User: How does a minibinder grip a site where an exposed strand offers backbone hydrogen bonds, while the surrounding helices mix greasy and charged side chains? The target is the IstB-like ATP-binding domain-containing protein of Lactococcus lactis subsp. cremoris.

Target sequence: MAFAKEVSEYYYTGGEGNTVVSGPAGTGKSHLAMSILKDCLQHTDLTVIFASWSEVLHLIKDSFDNKDSFYSTEYFMEVFRNTDLLVIDDIGSEKITEWSMSLLTEVLDARTKTIITTNLKSDEIRKKYHNRTYSRLFRGIGKKHSILKILKISVLVNCHSRRKQ

Starting binder: RLRPRRRRPDGRRPRFLLIIFGYDDPDRDERETFEGFVEDEDDDDEDEAEVRRRLDEIFDEFEELLDIRDRQ

The two are predicted to dock like this:
Amino acid sequence: MAFAKEVSEYYYTGGEGNTVVSGPAGTGKSHLAMSILKDCLQHTDLTVIFASWSEVLHLIKDSFDNKDSFYSTEYFMEVFRNTDLLVIDDIGSEKITEWSMSLLTEVLDARTKTIITTNLKSDEIRKKYHNRTYSRLFRGIGKKHSILKILKISVLVNCHSRRKQ
Amino acid sequence: RLRPRRRRPDGRRPRFLLIIFGYDDPDRDERETFEGFVEDEDDDDEDEAEVRRRLDEIFDEFEELLDIRDRQ
């Protein structure tokens, strides 16, 4: 909870760069990411999106053959580009292909700040994704890393201020 | 249809939340999609407390689904 408020405040006061929340399945990474967005909406009029990455890809694929679907690539790129704060949840659970990596990289390139959760460790991300995608995921991350030992979560945070209380 | 937010003429942004979350329905052998959506488009007409209540309801429902997924 306190960590979520810290990350939320970092972003709504103008902070940039990505945040990667890494840890084993079932350790509350998605809850942490949701708490960040919830805190932001409680304190600001910013726009926020939480999106499971595998579900985004599924919906895009479904749109290829479903004329009633609004969930095209163009739709998702538009909403992701224009939202103030974005969580892309659970990368690494999808079938990783050239297409999905290119799309993830495009989303990250369109933004100055994105929150990402994953069950993968940093070395696993490096192995499964292209160097370009890996570089984008960790763009703007400072030298500070935080690990929540109690929750068994590895968190990489780009946080510049800890003095306001 | 879910749209990107625009700034209002007075410089305020409409509040916008979108949740796209996939989960496995325990009663079916199919993946399901949770779509949570709140948009505060009504300039000056919508009660802040009403918007807050709608946000709370969506987050409460979503948190329940996250709990279920994390147990699986």
């Amino acid at each position: 909870m306190a960590f979520a408020k810290e990350v939320s405040e970092y972003y709504y006061t103008g902070g940039e760069g990505n945040t990667v929340v890494s840890g084993p399945a079932g350790t509350g990474k998605s809850h942490l990411a949701m708490s960040i967005l919830k805190d932001c909406l409680q304190h600001t009029d910013l726009t926020v999106i939480f999106a499971s990455w595998s579900e985004v890809l599924h919906l895009i694929k479904d749109s290829f053959d479903n004329k009633d679907s609004f969930y095209s690539t163009e739709y998702f790129m538009e909403v992701f580009r224009n939202t103030d704060l974005l969580v892309i949840d659970d990368i690494g659970s999808e079938k990783i292909t050239e297409w999905s990596m290119s799309l993830l990289t495009e989303v990250l390139d369109a933004r100055t700040k994105t929150i990402i959760t994953t069950n993968l460790k940093s070395d696993e991300i490096r192995k499964k994704y292209h160097n370009r995608t890996y570089s984008r995921l960790f763009r703007g991350i400072g030298k500070k890393h935080s690990i929540l030992k109690i929750l068994k979560i590895s968190v990489l945070v780009n946080c510049h201020s800890r003095r306001k209380q | 249809r879910l749209r990107p937010r625009r700034r209002r003429p007075d410089g305020r942004r409409p509040r916008f939340l979108l949740i796209i979350f996939g989960y496995d329905d325990p009663d079916r052998d199919e993946r399901e999609t949770f779509e949570g959506f709140v948009e505060d488009e009504d300039d000056d007409d919508e009660d802040e407390a009403e918007v807050r209540r709608r946000l709370d309801e969506i987050f409460d429902e979503f948190e329940e689904l996250l709990d279920i997924r994390d147990r699986q």

Model: The starting binder pairs its first strand with target V48, F50 and S52. Its second strand reaches target E55 and Y71, and its helix lies along target H31, M34 and L41. All structures and binding outcomes here are computed predictions, not measurements. Each candidate is compared with the parent sequence, the best design so far.

User: What do the mutations R13A+F16L do?

Model: They bring a large predicted loss. In the binder's loop, A13 gives up arginine's salt bridge to target D84. Binder L16 loses the ring's contact with target T47 and I49, along with the backbone hydrogen bond to V48.

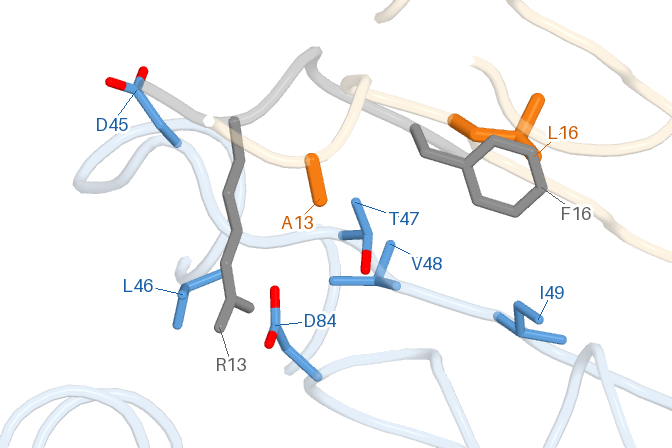
R13A+F16L near target T47, V48, I49 and D84, with old side chains gray, new ones orange and target residues blue. Throughout, dashed lines are the polar contacts of just the one model drawn; the description keeps to bonds found in a majority of the models.

User: And L17E+R69F?

Model: Binding is far less likely, by the model, which finds no reliable placement. Binder L17 rests against target L41 and V48, while binder R69 bonds to target S30 and D89. Putting charge on a greasy patch and removing a salt bridge could each hurt.

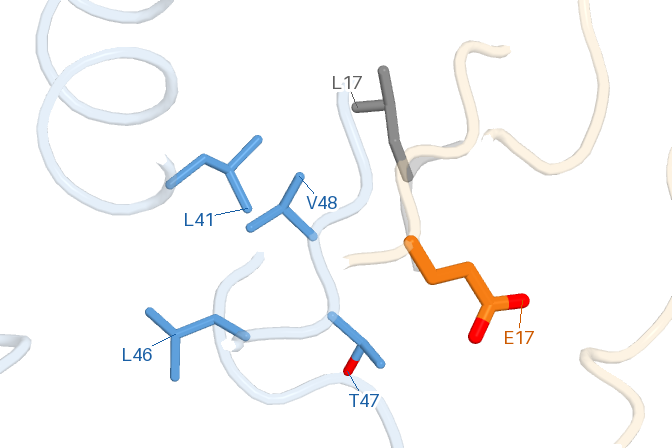
L17E beside target L41 and V48.

User: What about R5L+F59Y?

Model: The prediction is essentially unchanged, so the parent sequence stays. Binder position 5 has no lasting contact either way. On the helix, tyrosine keeps an aromatic ring against target M34 and K38, though it loses L41.

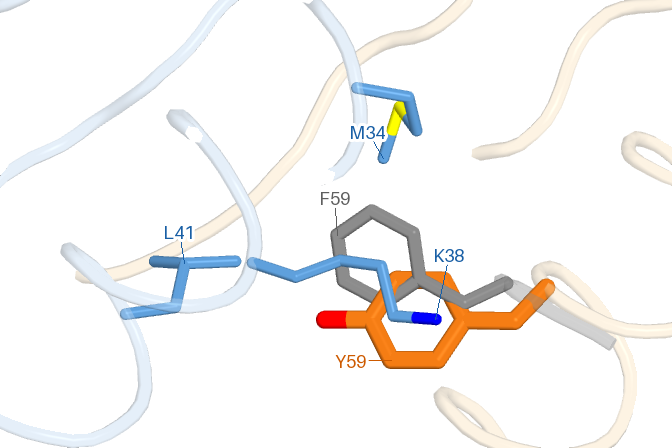
F59Y with target M34, K38 and L41.

User: How does F62Y+R69M fare?

Model: It is predicted to destabilize the complex severely, leaving the binding mode uncertain. Binder F62 sits against target M34 and F50, where a hydroxyl may be costly to bury, and methionine cannot replace the salt bridge to target D89.

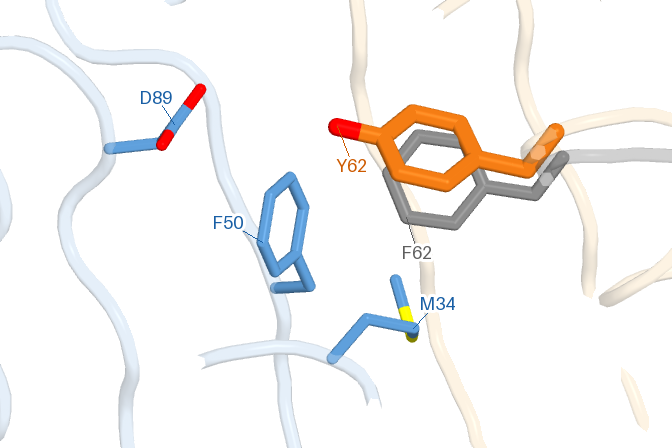
F62Y with target M34, F50 and D89.

User: What happens with F21T+T33Y+F59E?

Model: The modelled interaction gets much weaker, with no dependable arrangement. Binder F21 only grazes the target, but T33 hydrogen-bonds to target E55, and F59 covers target M34 and L41. Charge on that hydrophobic patch is one plausible cause.

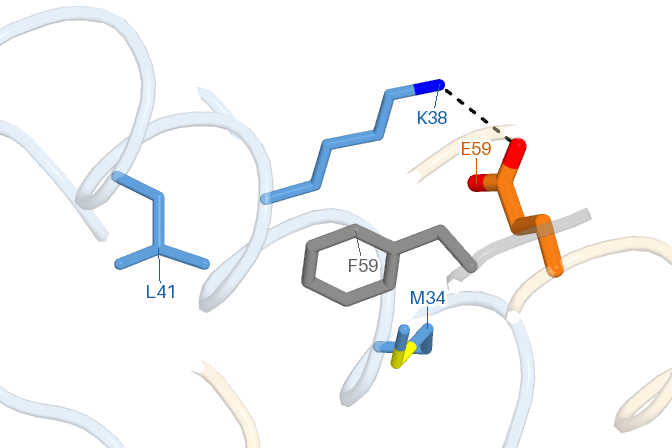
F59E facing target M34, K38 and L41.

User: And L17I+T33R?

Model: That is a predicted loss. Binder I17 still meets target L41 and V48, while R33, on the second strand, trades a hydrogen bond for a salt bridge to target E55 and reaches L59. These reasonable-looking contacts do not explain the decline.

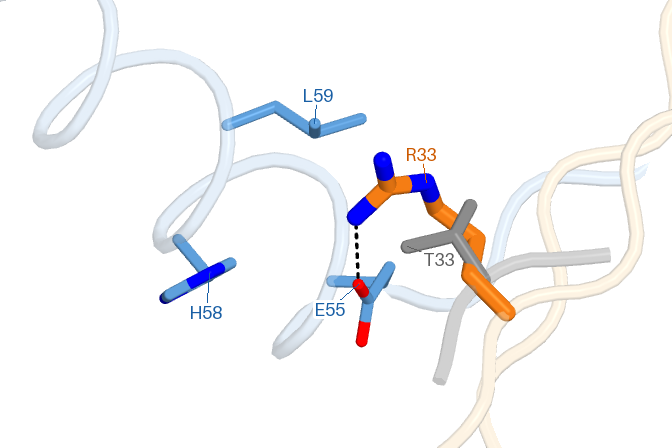
T33R near target E55, H58 and L59.

User: What does F16Q+E35W do?

Model: It gives a predicted gain and becomes the parent sequence. Binder Q16 loses the ring's contacts but keeps the backbone bond to target V48 that disappears with R13A+F16L. On the second strand, W35 gives up a hydrogen bond to target Y71 and lies against both Y71 and L59. Its broad ring may suit that nonpolar surface, though neither mutation is tested alone.

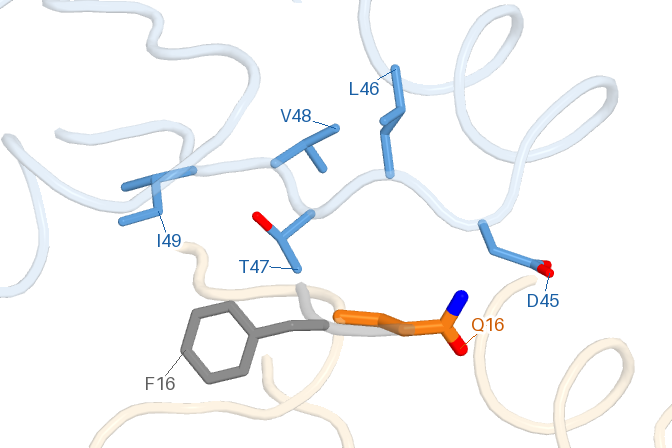
F16Q alongside target T47, V48 and I49.

User: What about I20E+D67K?

Model: The predicted loss is large, and the binder has no convincing placement. Binder I20 lies against target E55 and F76, so glutamate probably meets both a like charge and a hydrophobic ring. On the helix, D67K also replaces a hydrogen-bond partner of target H31.

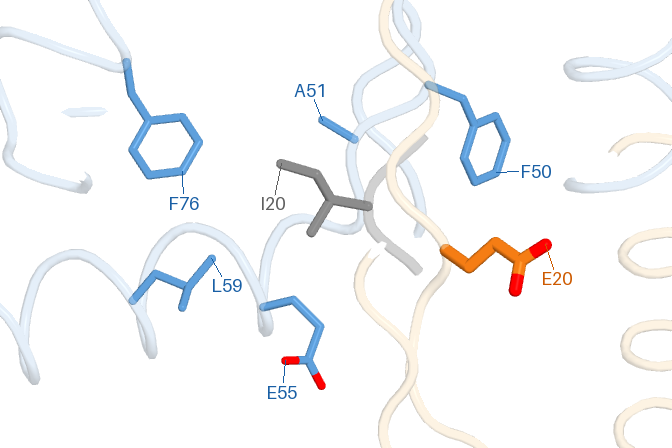
I20E among target F50, E55 and F76.

User: How does G11A+G22M+L66M compare?

Model: Modelled binding holds level, and the mutations are not kept. Binder A11 has no persistent contact, and M22 retains the backbone bond to target S52 while touching E55. On the helix, M66 keeps leucine's neighbors and adds target F50, suggesting room for either hydrophobic side chain.

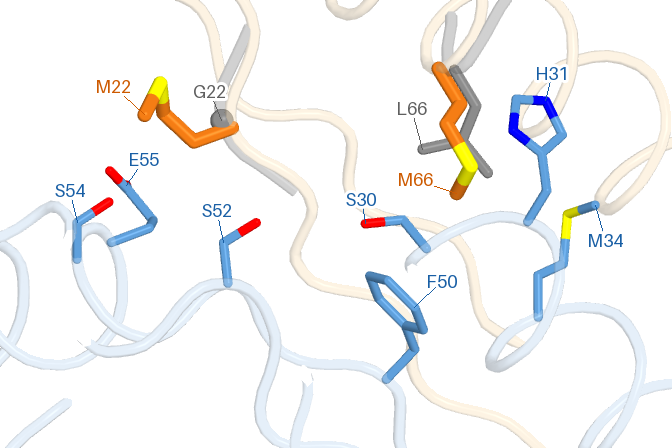
G22M+L66M with target H31, M34, F50, S52 and E55.

User: And D10S+L18F+F21L?

Model: This candidate is much less likely to bind, by the model. Binder F18 preserves strand pairing and reaches target V79, while S10 loses only faint contacts. However, binder L21 merely brushes target F50, and binder I19 loses its hold there too, so uncovering that ring may be the cost.

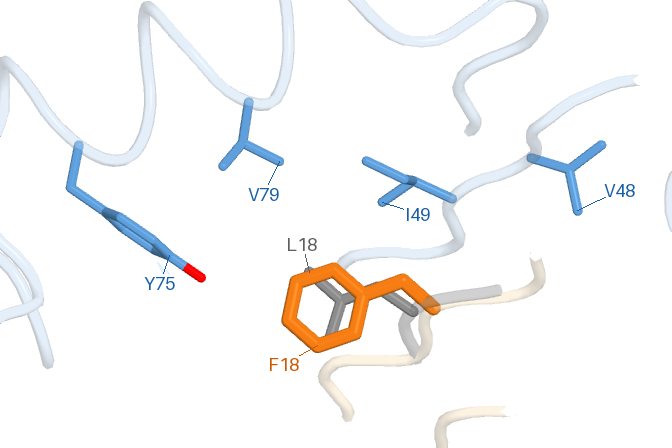
L18F near target V48, I49 and V79.

User: What comes of D10N+L18E+E63I?

Model: A large predicted loss. Binder N10 has no stable contact, and I63 adds target H31. Binder E18 keeps its backbone bonds but loses contact with target I49, suggesting that this position needs a hydrophobic side chain as well. Binder L66 also parts from target M34.

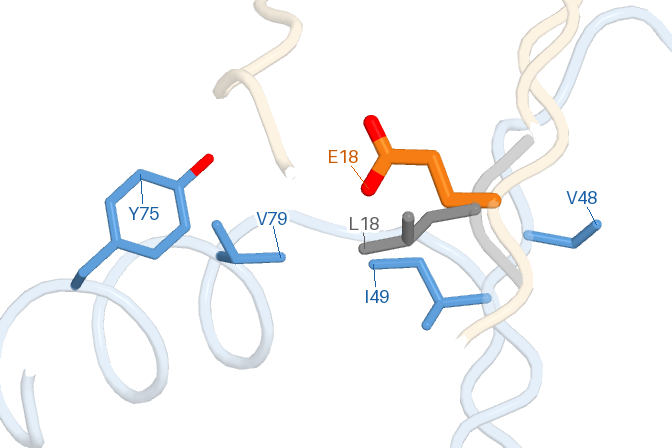
L18E near target V48, I49 and V79.

User: What about G22L+E63R?

Model: The modelled interaction gets far weaker, and the binder shifts. Its L22 loses the backbone bond to target S52, and its R63 brings positive charge near target K38, which may repel it. Binder R31 also loses its salt bridge to target E55, and binder W35 leaves target L59 and Y71.

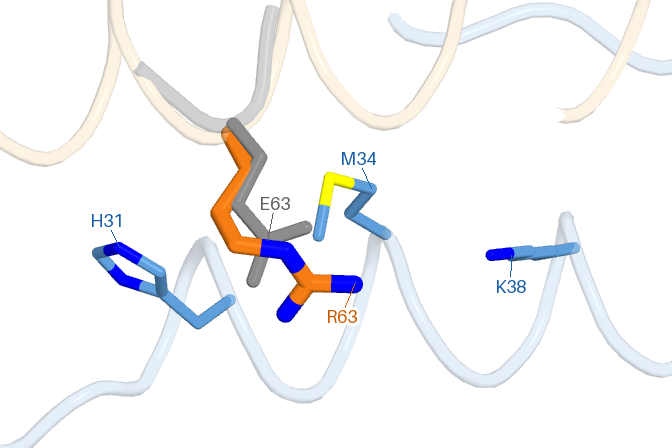
E63R beside target H31, M34 and K38.

User: And L18F+L55R?

Model: There is no appreciable predicted change, so the parent sequence stands. Binder F18 again adds target V79, and R55 on the helix still touches target L41. Phenylalanine is thus tolerated here, which points toward F21L or D10S in the earlier loss.

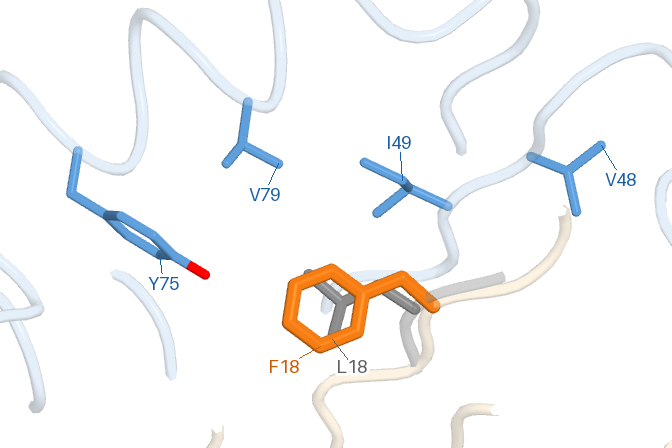
L18F with target I49, Y75 and V79.

User: How does L17K+L18M+R52L do?

Model: It is predicted to destabilize the complex greatly, and no trustworthy arrangement emerges. L17K introduces charge near target L41 and V48, L18M alters the side chain against target I49, and R52L removes the helix's hydrogen bond to the backbone of target L41. Any could contribute.

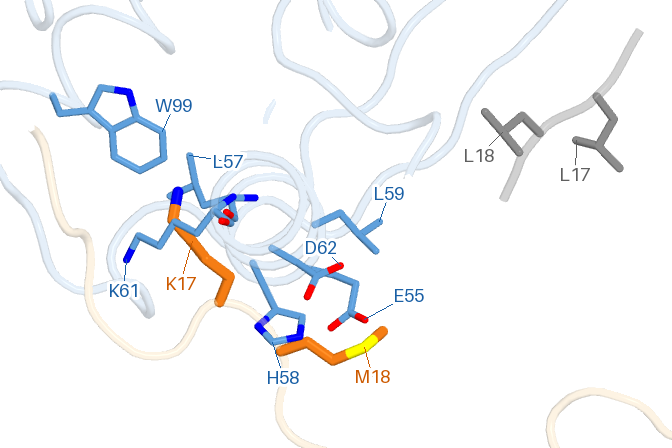
L17K+L18M overlaid on the parent sequence's pose, with target E55, H58, L59 and W99.

User: What does L17V+I19T do?

Model: Binding becomes far less likely, by the model, with no settled placement. Binder L17 only skims target L41 and V48 in this parent sequence, whereas binder I19 presses against target F50. Smaller, polar threonine may cover that ring poorly, although valine could share the blame.

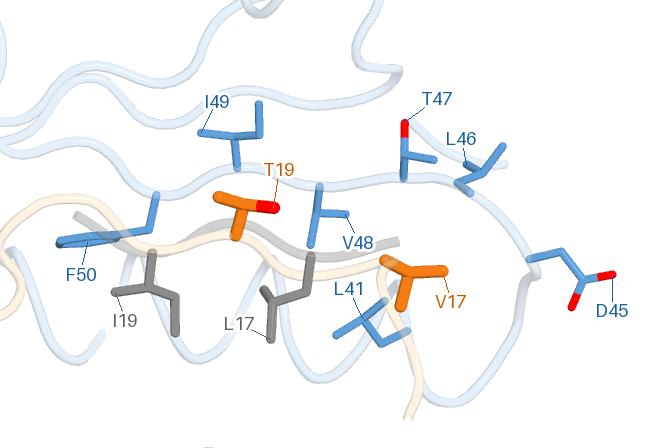
L17V+I19T with target L41, V48 and F50.

User: And L18I+I19L+F59A?

Model: The result is a large predicted loss, with the binder's position unresolved. The strand mutations change side-chain branching against target I49 and F50. F59A removes the ring covering target M34, K38 and L41, probably leaving a gap.

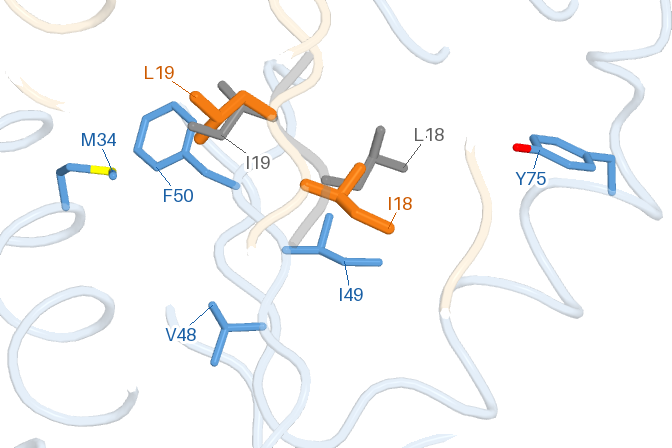
L18I+I19L beside target V48, I49 and F50.

User: What about Q16Y+G22P+E39N?

Model: This is predicted to stabilize the complex, and it becomes the parent sequence. Binder Y16 keeps its bond to target V48 and adds a backbone hydrogen bond to T47. Binder P22 exchanges a hydrogen bond for close contact with target S52 and E55, and may stiffen the strand. Binder N39 has no regular partner, while loop residues P9 and D10 settle against target F70, Y71 and Y75. No single mutation can be credited.

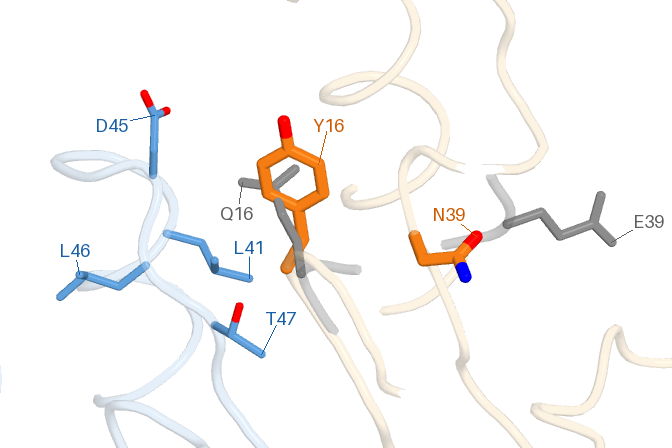
Q16Y+E39N, shown with target L41, D45, L46 and T47.

User: How does Y16Q+D70E fare?

Model: The modelled interaction gets weaker. Binder Q16 loses the bond to target T47, and the loop loses contacts with target F70 and Y71. On the helix, E70 hydrogen-bonds to the backbone of target G28 instead of to H31. Either change could be responsible.

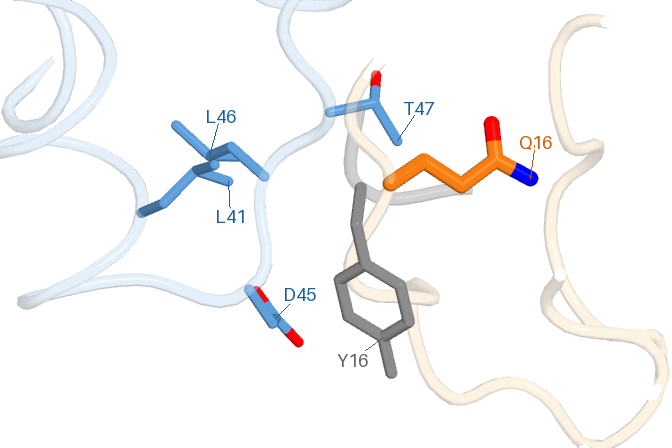
Y16Q near target D45, L46 and T47.

User: Which design is best overall?

Model: The one carrying F16Y+G22P+E35W+E39N, a large predicted gain over the start.

Its sequence: RLRPRRRRPDGRRPRYLLIIFPYDDPDRDERETFWGFVNDEDDDDEDEAEVRRRLDEIFDEFEELLDIRDRQ

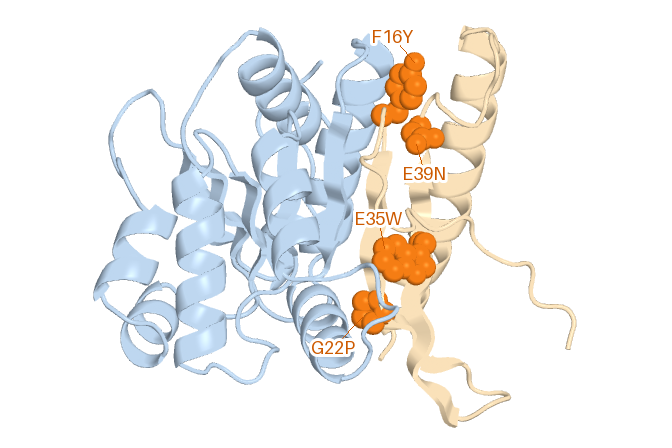
The final complex, with the target pale blue, the binder pale orange and side chains that differ from the start as orange spheres.

User: What does this target want from a binder?

Model: The predictions favor backbone pairing from binder positions 16, 18 and 20 to target V48, F50 and S52, supported by hydrophobic side chains. That means leucine or phenylalanine at 18 against target I49, I19 and F21 against target F50, and I20 against target F76. On the binder's helix, they favor an aromatic ring at 59, phenylalanine at 62 and leucine or methionine at 66, all around target M34.

At the edges, the best-predicted design places W35 against target L59 and Y71, Y16 by target T47 and P22 by target S52. It keeps polar partners too: binder R31 and T33 for target E55, binder D67 and D70 for target H31, and binder R69 for target D89.

Because the mutations come in groups, single-position lessons are inferences. Still, the predictions argue against charged or polar side chains at binder positions 17 to 20, losing the ring at 21 or 59, replacing R69 with a nonpolar residue, and placing positive charge beside target K38.